Side-chain swaps in an antibody Fv designed against a DUF1828 domain-containing protein

Target, the DUF1828 domain-containing protein from Companilactobacillus: MSIYNLEKYGLNSFKVSTNAVDEINDGLIFYISKDWSKITDDGYMFNELELMSKKLSVKKRIELCRIFSHFYFCDFDEKTEEIYKKLSPELNLDDVVMSMIQTCTAISTIINYERIGKSND

Starting Fv, with heavy chain (HC) and light chain (LC) each numbered sequentially: VH: QVQLLESGGKLVKPGGSLRLSCAASGFTFSDSEMIWIRQAPGKGLEWISYIPPDGGATIYADSLMGRFTISRDNAKNSLYLQMNSLRTEDTAVYYCAREELVELGGGDGAYVYDHWGQGTLVTVSS VL: DIVMTQSPLSLPVTPGEPASISCRSSQSLLDNGGKINLEWYLQKPGQSPQLLIYLASNRFSGVPDRFSGSGSGTDFTLKISRVEAEDAGVYYCMQDKQFPLTFGGGTKVEIK

Here is the predicted structure of the unmutated complex.
Amino acid sequence: MSIYNLEKYGLNSFKVSTNAVDEINDGLIFYISKDWSKITDDGYMFNELELMSKKLSVKKRIELCRIFSHFYFCDFDEKTEEIYKKLSPELNLDDVVMSMIQTCTAISTIINYERIGKSND
Amino acid sequence: QVQLLESGGKLVKPGGSLRLSCAASGFTFSDSEMIWIRQAPGKGLEWISYIPPDGGATIYADSLMGRFTISRDNAKNSLYLQMNSLRTEDTAVYYCAREELVELGGGDGAYVYDHWGQGTLVTVSS
Amino acid sequence: DIVMTQSPLSLPVTPGEPASISCRSSQSLLDNGGKINLEWYLQKPGQSPQLLIYLASNRFSGVPDRFSGSGSGTDFTLKISRVEAEDAGVYYCMQDKQFPLTFGGGTKVEIK
Repeated sequence: MSIYNLEKYGLNSFKVSTNAVDEINDGLIFYISKDWSKITDDGYMFNELELMSKKLSVKKRIELCRIFSHFYFCDFDEKTEEIYKKLSPELNLDDVVMSMIQTCTAISTIINYERIGKSND
Repeated sequence: QVQLLESGGKLVKPGGSLRLSCAASGFTFSDSEMIWIRQAPGKGLEWISYIPPDGGATIYADSLMGRFTISRDNAKNSLYLQMNSLRTEDTAVYYCAREELVELGGGDGAYVYDHWGQGTLVTVSS
Repeated sequence: DIVMTQSPLSLPVTPGEPASISCRSSQSLLDNGGKINLEWYLQKPGQSPQLLIYLASNRFSGVPDRFSGSGSGTDFTLKISRVEAEDAGVYYCMQDKQFPLTFGGGTKVEIK
């Protein structure tokens, strides 16, 4: 619990506020549904890829989100454009939040790397 | 009528283990979030753990240091607290409580902890 | 963690007189839906806590109208307009905006 705050958010969710930041130094925020079925970025990183890497096709953005989600034990939902992880009784919430942070920061790093590369061109 | 009845509290020695139960009736237990709260003799209230309706990710107070496990069996309308490596400071009355949706009018609502059980006393002493 | 501070710790009251209990939170209890995540509980002698007031100002079902709650942000008050003998006990405020859930230290109301 010390690496994030968990608070009520509306009627049907909790907000997870982390100390981790994305490629523009905004804090990473996740949401947990009230039924505790999953934790999600609510499509934030997929949208960041679209805004920051307009040369990337939709297919390439999907591929990046899938690859990094899988690598850090999360999933990517193509319909909702969410990076998420299913919750279950055997999972420690701290570890789940860390997996979400690792996925999102890896994608932020790719975005930043492309920016540096373009700057040198 | 909503009822929550804790059981299993008794005298145990330090380092021992104990499992508490909370039997629920009068509501759809499988739809409700549940918590455990404790109260040391003559002291205030301390929240100790939370469990979602389907038993998803559980949450614990840091003071427990990983020694307690909350669980539920929705088929039996029962909530459990497994307590290990018990210490004298764990001596308390243990309560379960449910979270329930209350209406605010105009189609608005909020979730609150509206019912507590009667409590079960755990004494940890040599 | 949100720290909840109650005052006074003890409140002797003559029957029929008003009583006022203060609760202060170290952080705002207002959520993004405009709700104030503060509850008041009464623990009568030998009993478990029972809900009196939810969301700072709403009386729970069956709670007499002599109980009222008010406040916003970080400062909250529970008032009893005319204290009765059955109101004796320890009053707790609690926040359920964020984990961990936290309680005030309690205010013991005694009938003189």

All structures and binding outcomes described here are computational estimates, and none has been measured.

(1) HC G55L/LC K97G leaves predicted affinity about the same. In CDR-H2, G55 only grazes target S88 and P89, whereas leucine rests against P89. In CDR-L3, glycine keeps the main-chain hydrogen bond between K97 and target K8, which needs no side chain, and LC D96 adds a backbone hydrogen bond to K8. The added contacts bring no evident net benefit, and the starting design remains the parent sequence.

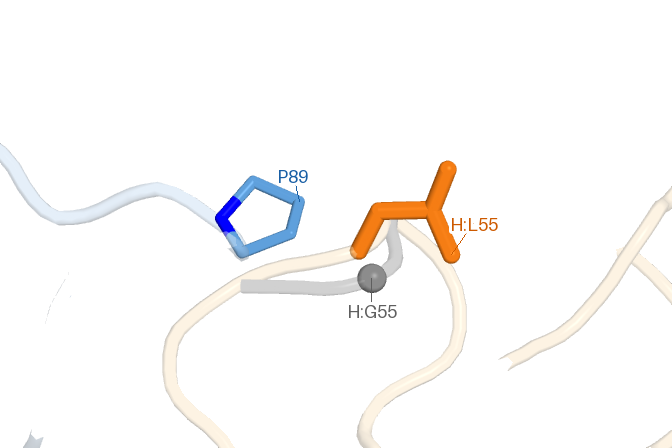
HC G55L beside target P89, with the old side chain in gray, the new one in orange and the target in blue. Only one of the repeated predictions is pictured each time, with dashes for its possible hydrogen bonds; the text follows the consensus of the predictions, so the two can differ.

(2) HC Y111D/LC K97T is expected to hurt greatly, and the mutant cannot be placed reliably on the target. In the parent sequence, Y111 of CDR-H3 makes a backbone hydrogen bond to target K8 and lies against L11 and K34. A short, charged aspartate is a poor substitute for a ring covering these aliphatic surfaces. Because LC position 97 tolerates glycine, Y111D is the likelier cause, although it is not tested alone. Both swaps are dropped.

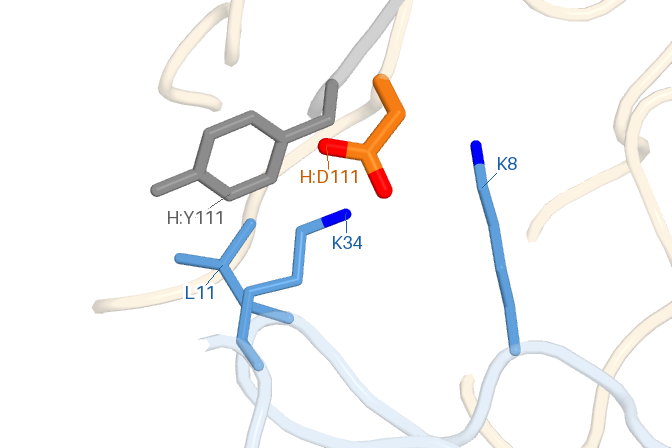
HC Y111D laid onto the earlier pose, with target K8, L11 and K34.

(3) With HC D54N/LC G33D, predicted affinity increases. Neither original residue touches the target consistently. N54 in CDR-H2 now lightly meets target D35, W36 and P89, while D33 in CDR-L1 brushes G10 and L11. Removing a negative charge near target D35 may ease repulsion, but the contacts are faint and the two effects cannot be separated. This mutant becomes the parent sequence.

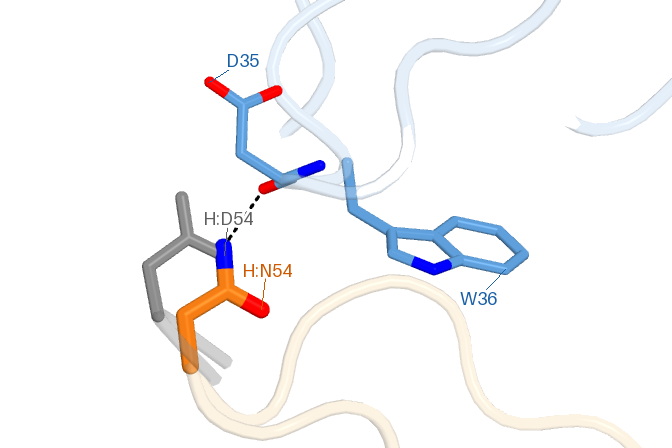
HC D54N with target D35 and W36.

(4) HC E33D/G56A is a far better predicted binder. In CDR-H1, the shorter aspartate retains the salt bridge to target K34. In CDR-H2, glycine merely skims target P89, whereas alanine fits against L87 and S88. Elsewhere, LC D31 gains a hydrogen bond to the backbone of target G10, and HC E99 loses a salt bridge to K8. A less flexible acid and a well-placed methyl group could each contribute, but neither is isolated. Both swaps are carried forward.

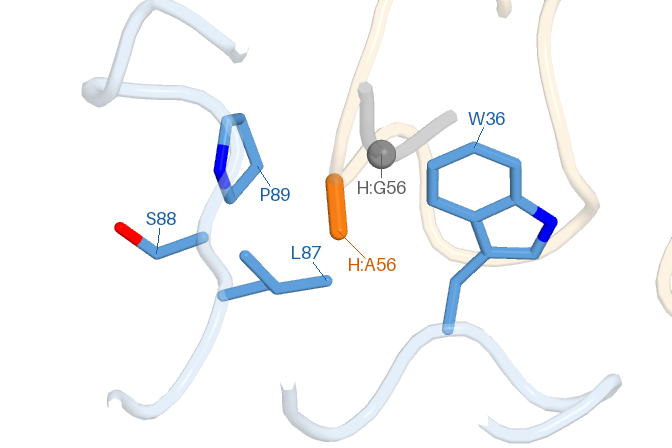
HC G56A with target W36, L87, S88 and P89.

(5) Predicted affinity decreases with LC N32F/F99Y, and the Fv adopts a different pose. N32 in CDR-L1 originally contacts target Y9 and hydrogen-bonds to the G10 backbone; phenylalanine instead lies among target S13, Y31, I32, S33, T40 and D42. In CDR-L3, F99 touches target L6 and pairs with its main chain, whereas tyrosine pairs with the Y9 main chain and touches K8 and G10. Losing the small polar side chain or adding a hydroxyl may upset the original alignment. The parent sequence is retained.

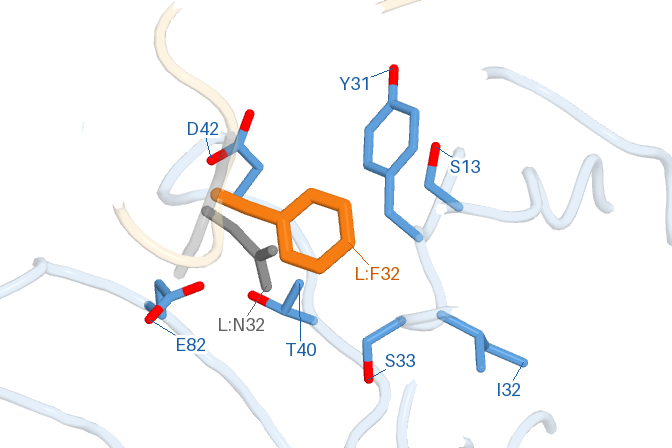
LC N32F, with the old binder laid onto the mutant's pose, near target S13, Y31, I32, S33, T40, D42 and E82.

(6) HC Y111P/LC F99Y is predicted to be very harmful, leaving no dependable model of the complex. Proline lacks both the backbone NH and the aromatic ring of Y111, which engages target K8, L11 and K34. F99Y may also disturb the contact with target L6. The severe losses here and in mutant 2 suggest that Y111 is an anchor, though each involves a second swap. Neither change is kept.

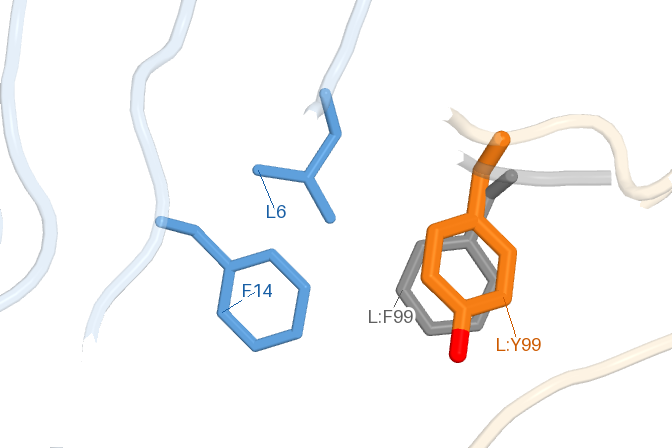
LC F99Y with target L6 and F14.

(7) HC Y50L is a poorer predicted binder. Y50 in CDR-H2 both leans against target W36 and hydrogen-bonds to it, and leucine preserves only the nonpolar contact. HC N54 also loses a hydrogen bond to the target D35 backbone, while LC F99 gains contact with F14. Hydrophobicity alone appears insufficient beside W36, so tyrosine stays.

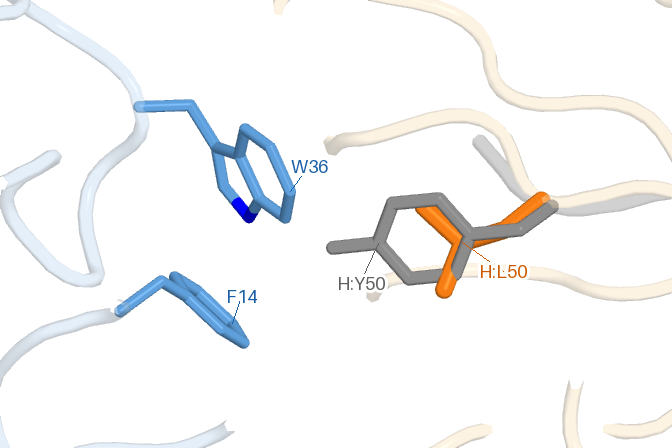
HC Y50L with target F14 and W36.

(8) HC T58K is expected to help. Neither threonine nor lysine at this CDR-H2 position makes a persistent contact with the target, so the contacts do not explain the gain. An effect on loop shape or overall charge is possible. K58 joins the parent sequence.

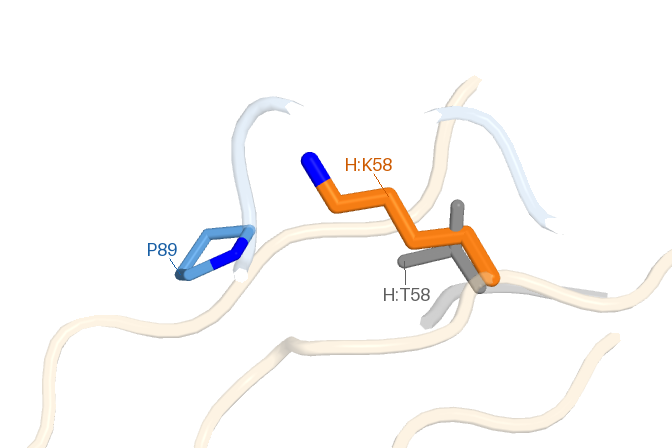
HC T58K with target P89.

(9) LC K97Y is predicted to be harmless but no improvement. Tyrosine keeps the main-chain bond to target K8 and adds packing and a hydrogen bond with E7, while LC D96 gains a backbone hydrogen bond to K8. In CDR-L1, however, D31 loses its hold on target Y9 and G10, and D33 leaves G10. These changes may offset one another, and lysine is retained.

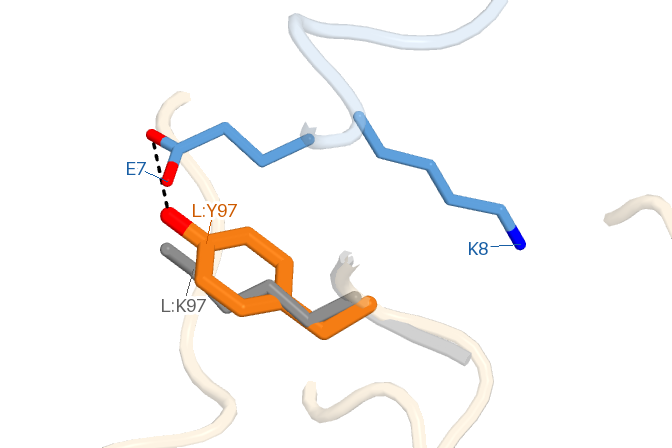
LC K97Y with target E7 and K8.

(10) Predicted affinity is essentially unchanged by LC N37A. The CDR-L1 asparagine makes only glancing contact with target K8, and alanine has no lasting contact at all. The amide seems to contribute little, and the parent sequence stands.

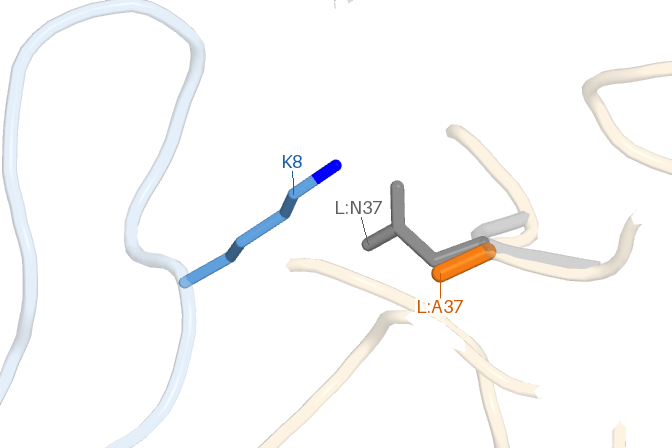
LC N37A with target K8.

(11) LC K97R is expected neither to help nor to hurt. Arginine preserves the main-chain pairing with target K8, adds a hydrogen bond to that backbone, and lies against E7 in a salt bridge. The charges are complementary, but a probably exposed ion pair may gain little over contact with water. Together with the glycine and tyrosine mutants, this suggests that the backbone matters most here. The swap is not adopted.

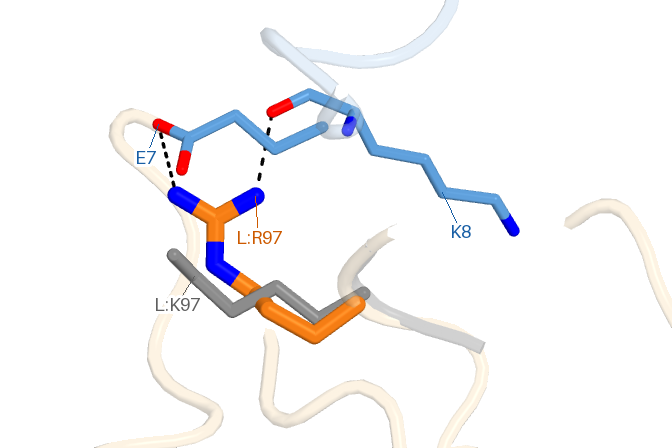
LC K97R with target E7 and K8.

(12) HC G55E/I59W is predicted to be harmful. Like glycine, E55 only skirts target P89. I59 in CDR-H2 contacts target W36, and the larger tryptophan also reaches L6 and L93. HC L101 gains contact with target L11 and LC D96 gains a backbone hydrogen bond to K8, but LC F99 loses its main-chain bond to L6 and LC D33 leaves G10. The indole may crowd the pairing at L6, though the new charge could also be responsible. Both swaps are discarded.

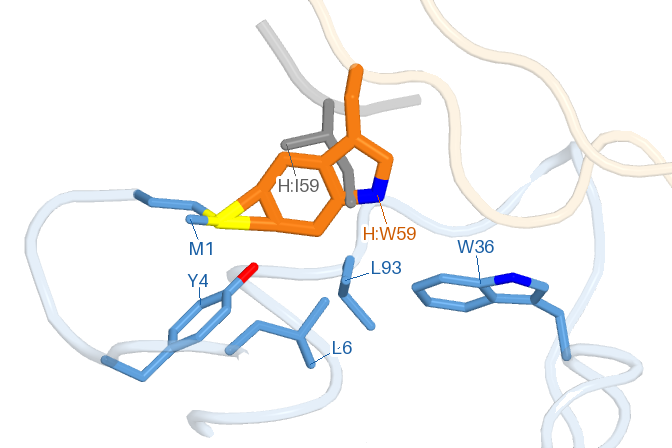
HC I59W with target M1, Y4, L6, W36 and L93.

(13) LC N37Q makes no appreciable difference to predicted affinity. The longer amide turns a marginal contact with target K8 into packing and a hydrogen bond, while LC D31 loses contact with Y9 and LC D33 with G10. As with alanine, the position appears tolerant but offers little to gain. Asparagine remains.

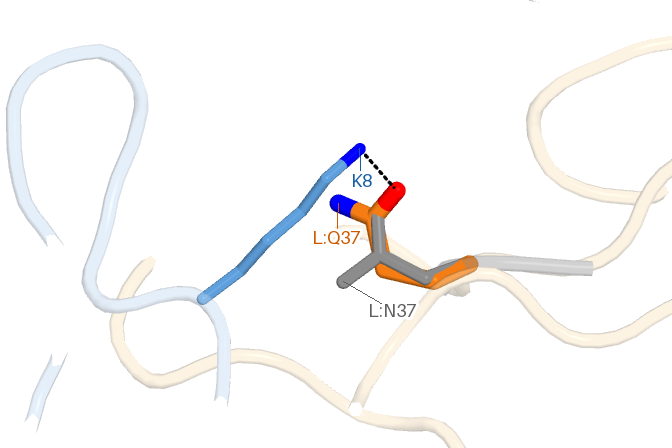
LC N37Q with target K8.

(14) Predicted affinity decreases sharply with HC Y50D/A56Y. Aspartate gives up both the hydrogen bond and the packing that Y50 makes with target W36. Y56 keeps alanine's contacts with L87 and S88 and extends to P89, while LC D31 loses target Y9 and G10. Since Y50L alone is predicted to hurt, the loss of Y50 probably contributes, but the bulk of Y56 may also cost something. The parent sequence is unchanged.

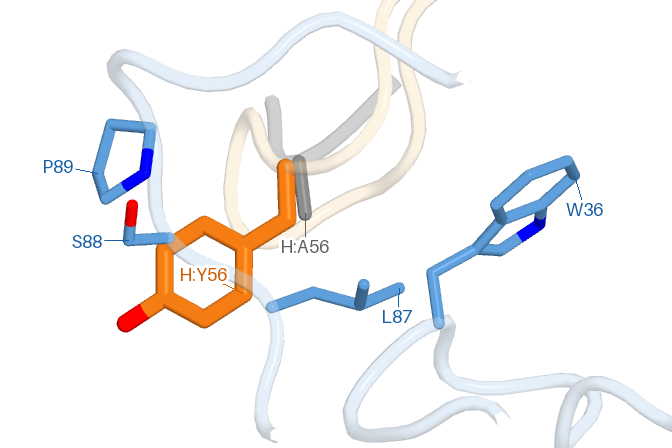
HC A56Y with target W36, L87, S88 and P89.

The best design is mutant 8, which carries HC E33D/D54N/G56A/T58K and LC G33D. It is a far better predicted binder than the starting Fv, and its interface is modelled with confidence.

Final sequence: VH: QVQLLESGGKLVKPGGSLRLSCAASGFTFSDSDMIWIRQAPGKGLEWISYIPPNGAAKIYADSLMGRFTISRDNAKNSLYLQMNSLRTEDTAVYYCAREELVELGGGDGAYVYDHWGQGTLVTVSS VL: DIVMTQSPLSLPVTPGEPASISCRSSQSLLDNDGKINLEWYLQKPGQSPQLLIYLASNRFSGVPDRFSGSGSGTDFTLKISRVEAEDAGVYYCMQDKQFPLTFGGGTKVEIK

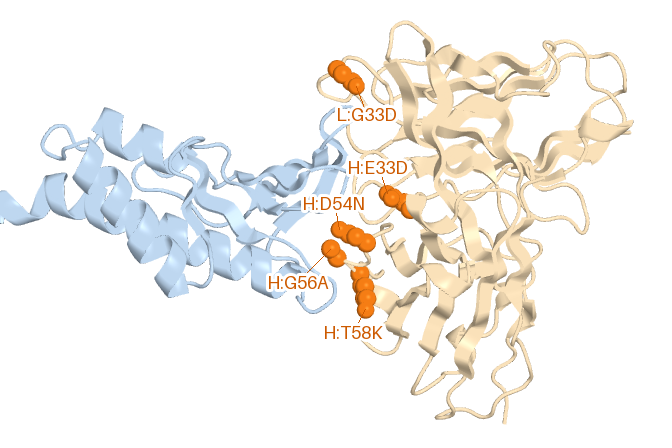
The final complex, with the target in pale blue, the binder in pale orange and side chains that differ from the start as orange spheres.

The predictions favor an HC that surrounds target W36 and K34. W36 is best served by a hydrogen-bonding aromatic at Y50, supported by the compact nonpolar P52, A57 and I59, with the neutral amide of N54 bonding to the D35 and W36 backbone. K34 takes the acids D33 and E99, while the aromatic Y111 covers K34 and L11. A small alanine at HC 56 suits target L87 and S88, and lysine is favored at HC 58 for reasons that remain unclear.

In the LC, the predictions favor keeping CDR-L3 aligned with the target strand, with the K97 and F99 main chains pairing with K8 and L6, the acidic D96 meeting K8, and Q98 touching N5 and E7. Small polar residues at LC 31 to 33 suit target Y9 and G10. Extra contacts from LC 37 or 97 bring no predicted gain. Replacing HC Y50 is best avoided, as, on the evidence of paired swaps, are replacing HC Y111 and adding bulk at HC 59 or LC 32 and 99.